# Shaping a minibinder against FliW

The binder covers a patch of the flagellar assembly factor FliW from Brevibacillus, where strands bearing aromatic and aliphatic side chains are bordered by loops that mix charged, polar and hydrophobic residues.

Target sequence: MTQSQAIQSMELSFPDGVPGFPQLSRFQMTQEEAGQPFFSLKSLEDEQVGFWMIDPFPFFPQYEFTLAEAVKKQLQIEEGTPLSVRTVITVRNEGDVTVNLKAPIIINEEKALAKQVILNDENYGIRQPLFQRPKAASE

Starting binder, a helical design of 81 residues: QSDEELLEEAIEEIKGNPEKFERLKKKLEKKDDDNPEDFAALIVYFGLNGRIKGLYELIKKLRENKEFRKLFRKLVKENYQ

Here is the predicted structure of the unmutated complex.
């Protein structure tokens, strides 16, 4: 992370932490370049904990889900509240980039509240390839 | 910003890490096929670790435009010496 200047950063509270780190509740989300769908999320409490994220919708236009009412209450979401969705990506090597579509991070930016939510949809995986070749193109 | 300028800036950032640049060169030498998804995965891998500007635009062009992929290969080869 560059130390000279962060472009469009904000601190987020994760009252329930994140899976694997329930004790970490304060994170800084940084948009890596203005207008680009790439973000980093770094713990303000443990320098070794951080994640790369994307805005998933430019990559998965059909991605959709319904938020449980308990999640809406936890995030103080009311009718008309604008929400942001981010998904964690894992970059393992030059040809292996996956996205966790099963557990999106839901953000109420007005309140600076966030929660990583596990979806019930069997079609969304935790290691879904970021890029999928259309089957018609493979022929 | 032109396609060549976008690619030259990305390659220059990758060249700042000689080990990354060598891996990129080797990966491109092994592949003669024109698989857009492989190029996209490559540029995400190098771009996130190398802080490449315009990463999403690069991904889109590499996936959608064969001539852009050819230019990328050409520019990488020109920079290996």
């Amino acid at each position: 992370m560059t130390q000279s200047q962060a472009i469009q950063s904000m601190e987020l509270s994760f009252p329930d932490g994140v899976p694997g780190f329930p004790q970490l509740s304060r994170f800084q989300m940084t948009q890596e370049e203005a207008g680009q769908p790439f973000f980093s999320l770094k713990s303000l409490e443990d320098e070794q904990v951080g994640f790369w994220m994307i805005d998933p919708f430019p990559f998965f236009p059909q991605y959709e889900f319904t938020l449980a009412e308990a999640v809406k209450k936890q995030l103080q979401i009311e009718e008309g509240t604008p929400l942001s969705v981010r998904t964690v990506i894992t970059v393992r090597n030059e040809g292996d980039v996956t996205v966790n579509l099963k557990a999106p991070i839901i953000i109420n930016e007005e309140k600076a509240l966030a929660k990583q939510v596990i979806l019930n949809d069997e079609n969304y995986g935790i290691r879904q390839p970021l890029f999928q070749r259309p089957k018609a193109a493979s022929e | 910003q032109s396609d060549e300028e976008l690619l030259e800036e990305a390659i220059e950032e990758i060249k700042g890490n000689p080990e990354k640049f060598e891996r990129l060169k080797k990966k491109l030498e092994k592949k003669d096929d024109d698989n857009p998804e492989d190029f996209a995965a490559l540029i995400v891998y190098f771009g996130l670790n190398g802080r490449i500007k315009g990463l999403y635009e690069l991904i889109k062009k590499l996936r959608e435009n064969k001539e852009f992929r050819k230019l990328f290969r050409k520019l990488v080869k020109e920079n290996y010496q």

Every structure and binding outcome here is a computed prediction, with no laboratory measurement behind it. Each design is made from the baseline, the best design so far, and compared with it. Target residues are marked as the target's, and all others belong to the binder.

## N79H

Q: Asn79, in helix 5, has no steady contact with the target. Does N79H make this binder stickier?

A: No, it is predicted to be about equally sticky, so the baseline stands. His79 also stays off the target, which probably explains the indifference.

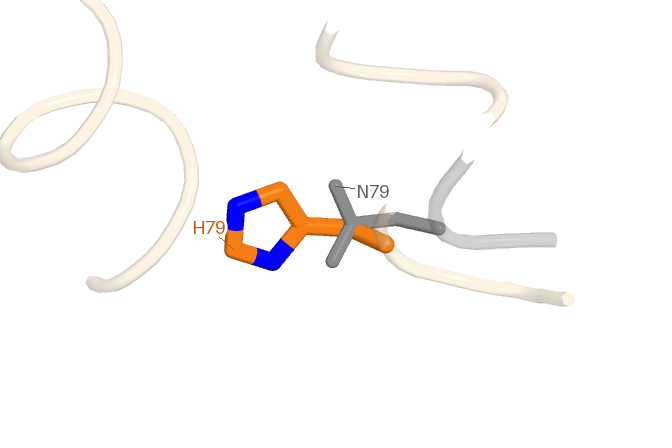
N79H, with the old side chain gray and the new one orange; target residues, blue in close-ups, are too distant to appear here. These views use one predicted model apiece and draw its polar contacts as dashes; the discussion ignores those that don't recur across predictions.

## E57R

Q: Glu57, in helix 4, hydrogen-bonds to target Gln36. Is binding enhanced by E57R?

A: No, predicted binding is essentially unaltered, and the swap is not kept. Arg57 only grazes target Gln36. Elsewhere, Tyr56 gains contact with target Phe38, and Leu42 loses its backbone hydrogen bond to target Glu94. The bond made by Glu57 appears dispensable.

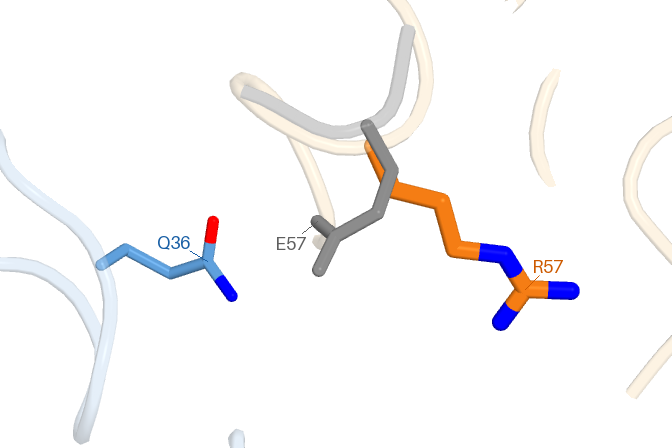
E57R beside target Gln36.

## G50F

Q: Gly50, in helix 3, makes no lasting contact with the target. What's the binding verdict on G50F?

A: Favorable: predicted binding is stronger, and G50F joins the baseline. Phe50 makes no lasting contact either, so the interface does not explain the gain. Replacing a flexible glycine may steady the helix.

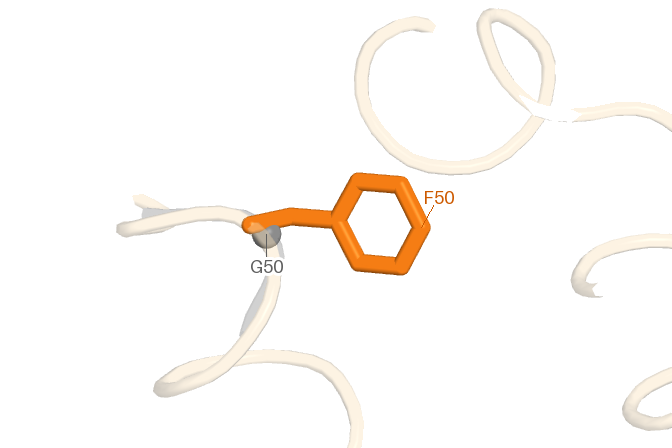
G50F, with no target residue near enough to draw.

## L24M

Q: Leu24, in helix 2, lies off the interface. Before I put L24M on the order sheet, does it hurt binding?

A: No, it is predicted to be essentially neutral, and the baseline keeps leucine. Met24 is similarly hydrophobic and also lies off the interface. The backbone hydrogen bond from Leu42 to target Glu94 disappears, apparently at little cost.

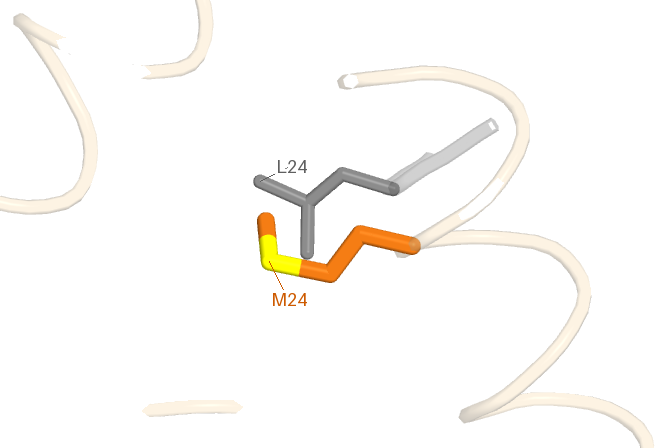
L24M, with no target residue in drawing range.

## Y56A

Q: Tyr56, in helix 4, rests against target Pro37, Phe38 and Phe59 and makes a backbone hydrogen bond to target Gln36. In which direction does Y56A push binding?

A: Steeply downward in the prediction, so Tyr56 stays. The variant cannot be placed reliably on the target, leaving its contacts unknown. A methyl group probably cannot cover the proline and phenylalanine rings as tyrosine does.

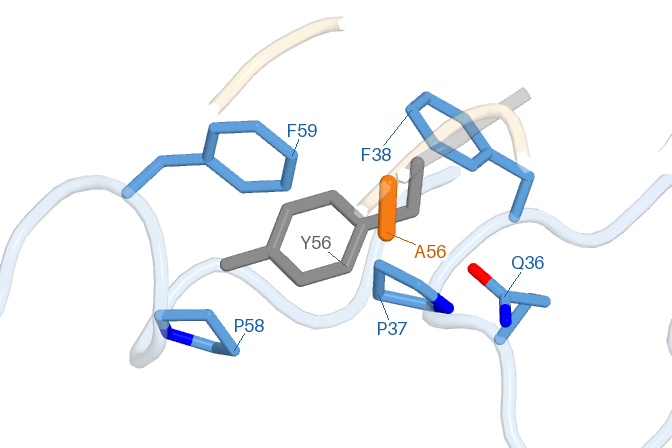
Y56A among target Gln36, Pro37, Phe38, Pro58 and Phe59.

## N35D

Q: Asn35, in a loop, leans on target Arg133. Does N35D make the binder stickier?

A: No, it is predicted to be less sticky, and the swap is dropped. Asp35 does form a salt bridge with target Arg133, so the contacts do not explain the loss. One possibility is repulsion within the binder, whose loop already carries three consecutive aspartates.

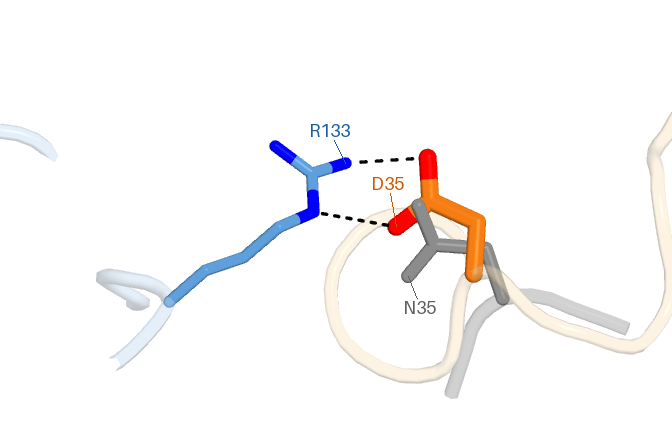
N35D next to target Arg133.

## A40Q

Q: Ala40, in helix 3, sits against target Phe131. Is binding enhanced by A40Q?

A: No, predicted binding is greatly diminished, and Ala40 stays. No trustworthy bound arrangement emerges. Alanine likely lets the helix approach the target's ring closely, leaving little room for a longer, polar glutamine.

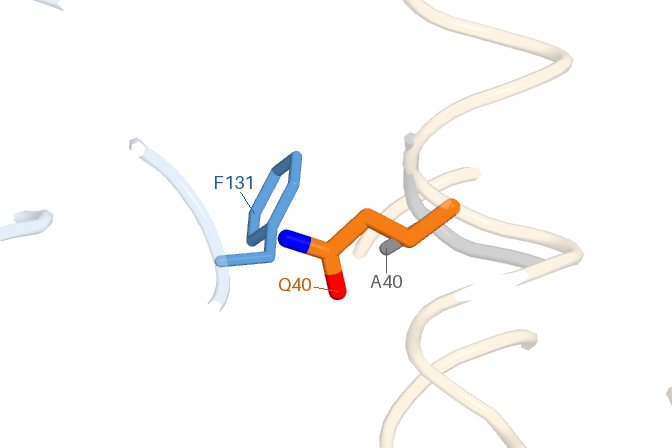
A40Q laid onto the baseline's pose, with target Phe131.

## A40V, R51N and K53H

Q: Ala40 touches target Phe131. In a binder loop, Arg51 forms a salt bridge with target Glu32 and lies against target Trp52, while Lys53 brushes target Glu33. What's the verdict on A40V, R51N and K53H together?

A: Unfavorable: predicted binding is much weaker, and none is kept. The binder's placement becomes uncertain. Valine may crowd target Phe131, and the loop swaps remove positive charge near two target glutamates, but the blame cannot be assigned to any one swap.

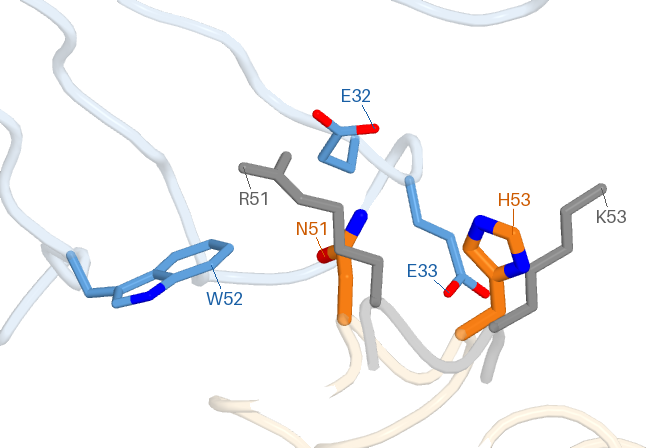
R51N and K53H with target Glu32, Glu33 and Trp52.

## Y56I

Q: Tyr56 covers target Pro37, Phe38 and Phe59, with a backbone hydrogen bond to target Gln36. Before I order Y56I, does it hurt binding?

A: Yes, predicted binding suffers badly, and the baseline is unchanged. There is no dependable pose to inspect. Hydrophobicity alone seems insufficient here, perhaps because branched isoleucine lacks the reach and flat face of an aromatic ring.

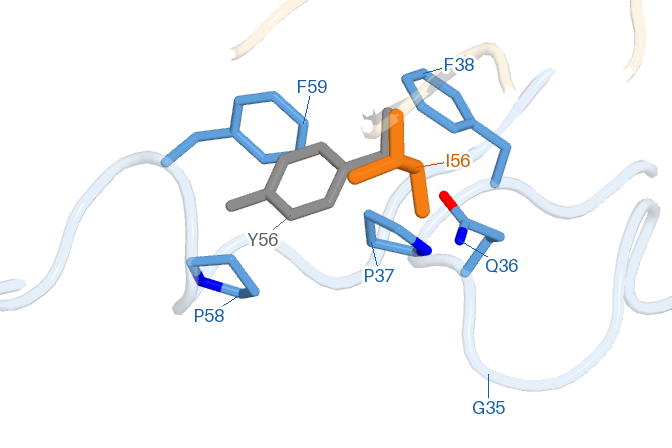
Y56I laid onto the baseline's pose, near target Gln36, Pro37, Phe38 and Phe59.

## L42R

Q: Leu42, in helix 3, touches target Glu94, and their backbones share a hydrogen bond. Which way does L42R push binding?

A: Far downward, by prediction, so Leu42 stays. Arg42 still touches target Glu94, but without the backbone bond or a new salt bridge. Arg23 loses its salt bridge to that glutamate, and Ile59 loses contact with target Phe38. Since the backbone bond vanishes harmlessly with E57R and L24M, a wider disturbance of the binder's seating is the likelier cause.

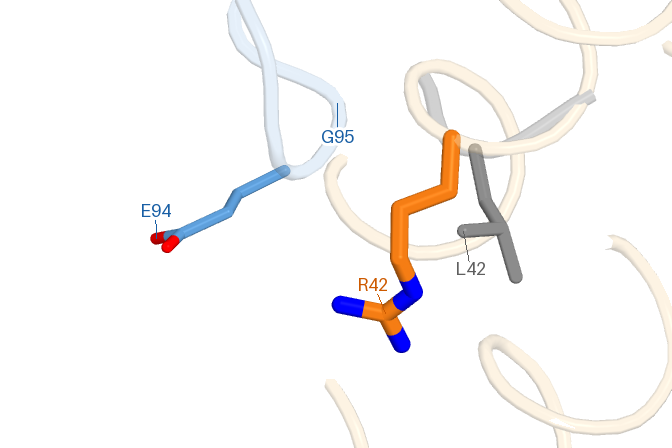
L42R beside target Glu94 and Gly95.

## L55Y

Q: Leu55, in helix 4, nestles against target Phe38. Does L55Y make the binder stickier?

A: No, it is predicted to be far less sticky, and leucine is retained. The variant finds no convincing position on the target. A space that suits leucine may be too tight for a rigid ring with a polar tip.

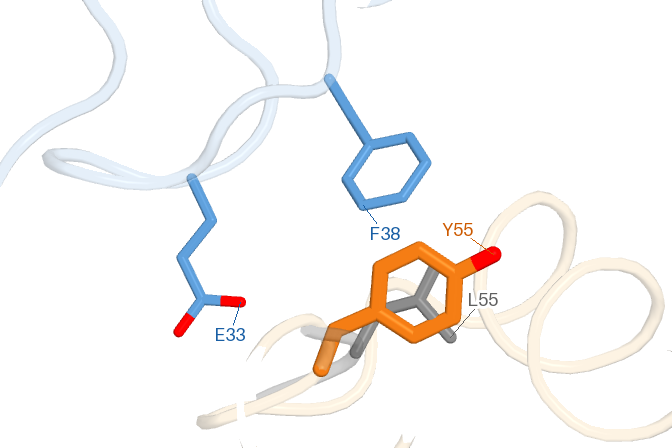
L55Y with target Glu33 and Phe38.

## R63F

Q: Arg63, in helix 4, lies against target Phe131. Is binding enhanced by R63F?

A: No, modelled binding is sharply diminished, so Arg63 stays. The complex is too uncertain to yield contacts. Arginine can bend along an aromatic ring while keeping its charge in water, a combination that phenylalanine probably cannot replace here.

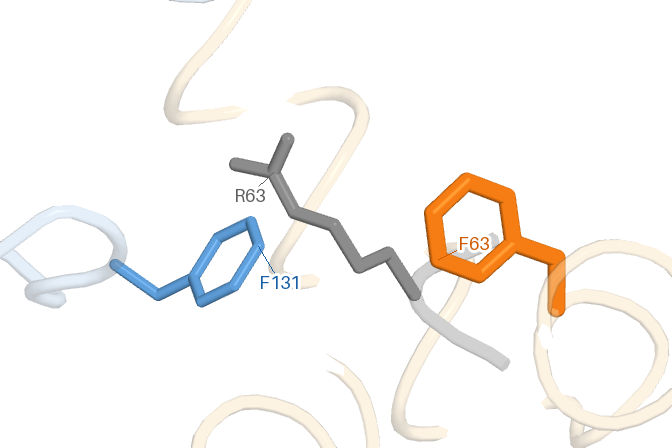
R63F laid onto the baseline's pose, with target Phe131.

## Y56Q

Q: Tyr56 meets target Pro37, Phe38 and Phe59 and has a backbone hydrogen bond to target Gln36. What's the binding verdict on Y56Q?

A: Unfavorable: much weaker binding is predicted, and the swap is discarded. Again, no reliable pose emerges. Small, branched and polar replacements all fare poorly, which suggests that this site depends on the aromatic ring.

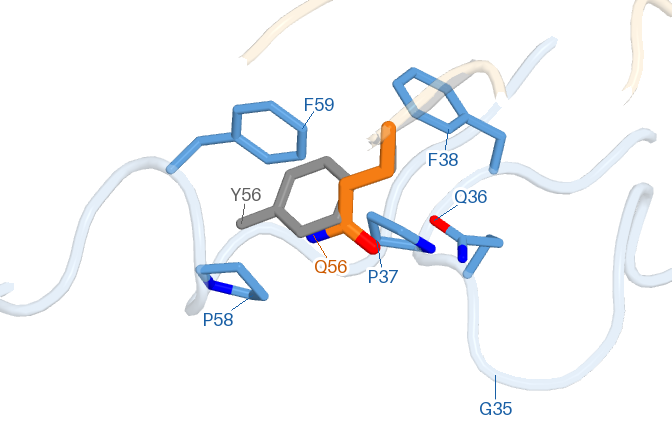
Y56Q among target Gln36, Pro37, Phe38 and Phe59.

## K20E

Q: Lys20, in helix 2, has no persistent target contact. Before K20E goes on the order sheet, does it hurt binding?

A: No, it is actually predicted to help, and K20E joins G50F in the baseline. Glu20 stays off the target, but Arg23 now rests against target Glu94. A glutamate about one helical turn away may help orient that arginine.

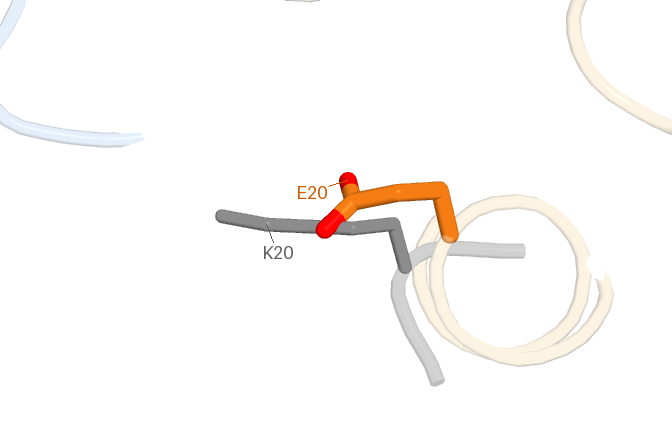
K20E, with no target residue close enough to show.

## E37M, A40V and R63V

Q: Glu37 and Ala40 in helix 3, and Arg63 in helix 4, all touch target Phe131. In which direction do E37M, A40V and R63V together push binding?

A: Strongly downward in the prediction, so none is carried forward. All three new side chains touch target Phe131, Met37 also reaches target Leu130, and Asp34 gains a backbone hydrogen bond to target Arg133. However, Arg23 and Lys27 lose their hold on target Glu94, including the Arg23 salt bridge. Repacking around the ring may shift helix 2 away, though no single swap can be blamed.

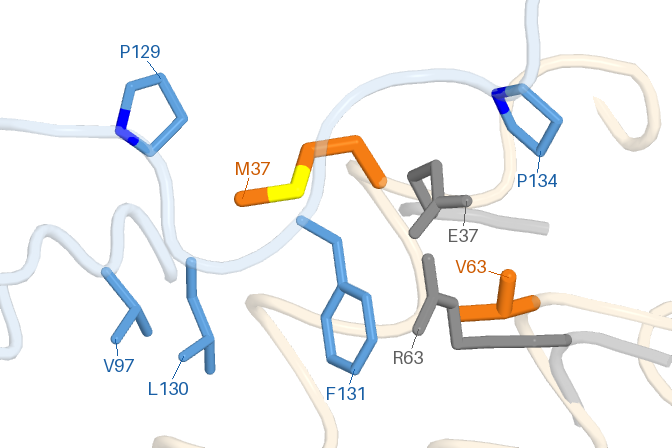
E37M and R63V with target Val97, Pro129, Leu130, Phe131 and Pro134.

## K31M, E78K and N79H

Q: Lys31, in a loop, and Glu78 and Asn79, in helix 5, all lack steady target contacts. Do K31M, E78K and N79H make the binder stickier?

A: Yes, it is predicted to be stickier, and all three enter the baseline. None engages the target directly. Glu37 gains contact with target Arg133 and Arg51 with target Trp52, while Phe46 parts from target Glu94. The benefit is presumably indirect. N79H alone makes little difference to the starting design, but the contributions within this trio remain unresolved.

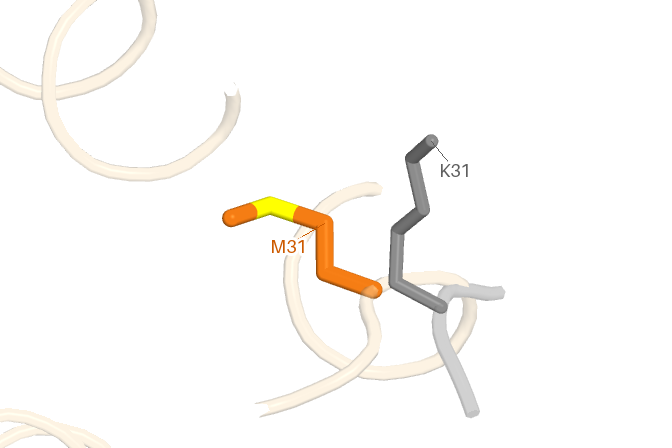
K31M, with no target residue near enough to appear.

## K27R

Q: Lys27, in helix 2, rests on target Glu94. Is binding enhanced by K27R?

A: No, computed binding is essentially unaltered, and the baseline keeps lysine. Arg27 touches the same glutamate, suggesting that either long, positive side chain serves.

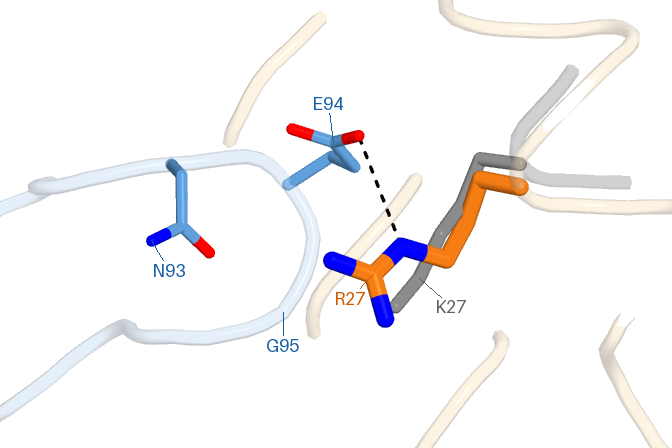
K27R near target Asn93, Glu94 and Gly95.

## V44I

Q: Val44, in helix 3, fits against target Val97 and Phe131. What's the binding verdict on V44I?

A: Unfavorable: predicted binding is weaker, so Val44 stays. Ile44 has the same partners, and the contacts alone do not account for the decline. Its extra carbon may overfill an already snug space.

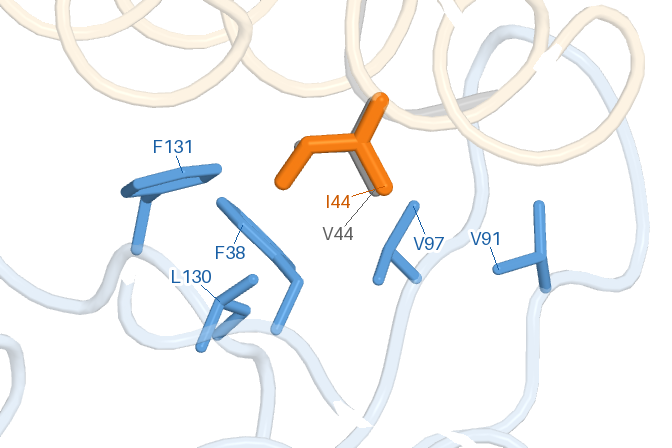
V44I among target Phe38, Val91, Val97, Leu130 and Phe131.

## Y45A

Q: Tyr45, in helix 3, spreads over target Val91, Asn93 and Glu94. Before I order Y45A, does it hurt binding?

A: Yes, predicted binding suffers severely, and Tyr45 is retained. Ala45 only skims target Val91, Gly95 and Val97. Leu42 loses its backbone bond to target Glu94 and Lys53 its contact with target Glu33, while Asp38 gains a salt bridge to target Arg133. That ion pair probably cannot make up for the surface the ring covers.

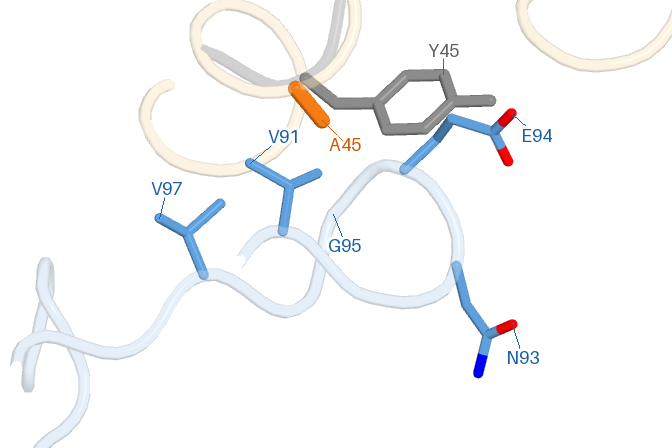
Y45A with target Val91, Asn93, Glu94, Gly95 and Val97.

## The resulting design

The best design overall carries K20E, K31M, G50F, E78K and N79H. It is predicted to bind far better than the starting design, and its interface is modelled with confidence.

Final sequence: QSDEELLEEAIEEIKGNPEEFERLKKKLEKMDDDNPEDFAALIVYFGLNFRIKGLYELIKKLRENKEFRKLFRKLVKKHYQ

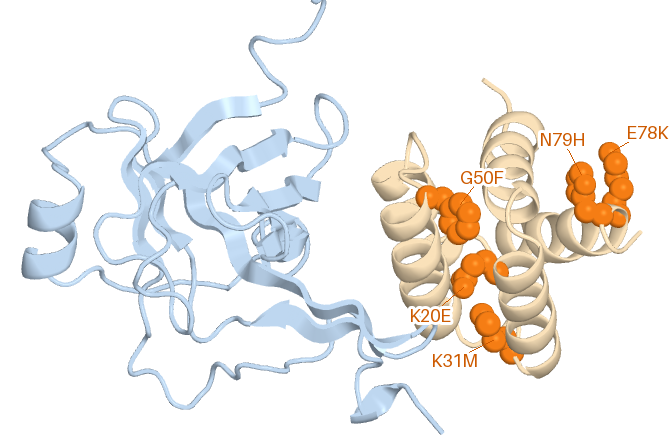
The whole final complex, with the target pale blue, the binder pale orange and the side chains that differ from the start as orange spheres.

## What FliW wants from a binder

The predictions favor a closely fitted, largely hydrophobic face on helices 3 and 4, with two aromatic anchors. Tyr56 covers target Pro37, Pro58 and Phe59 in the final design, and Tyr45 covers target Val91, Asn93 and Glu94. Between them, size appears to matter: a small Ala40 against target Phe131, a compact Val44 against target Val97 and Phe131, and an aliphatic Leu55 against target Phe38. Ala41, Leu48 and Ile59 complete this face, though no swap tests them.

Around the rim, the favored design sets long, positive side chains by the target's glutamates: Arg23 and Lys27 at target Glu94, Arg51 at target Glu32 and Lys53 at target Glu33. Asn35 and Glu37 meet target Arg133, and flexible Arg63 flanks target Phe131.

The predictions argue against removing either anchor ring, enlarging positions 40, 44 or 55, or putting phenylalanine at 63. They also discourage adding a charge merely because the opposite one is nearby, as in N35D and L42R. All the retained swaps lie at positions without steady target contact, so the predictions favor preserving the contact face and seeking gains in the structure that supports it.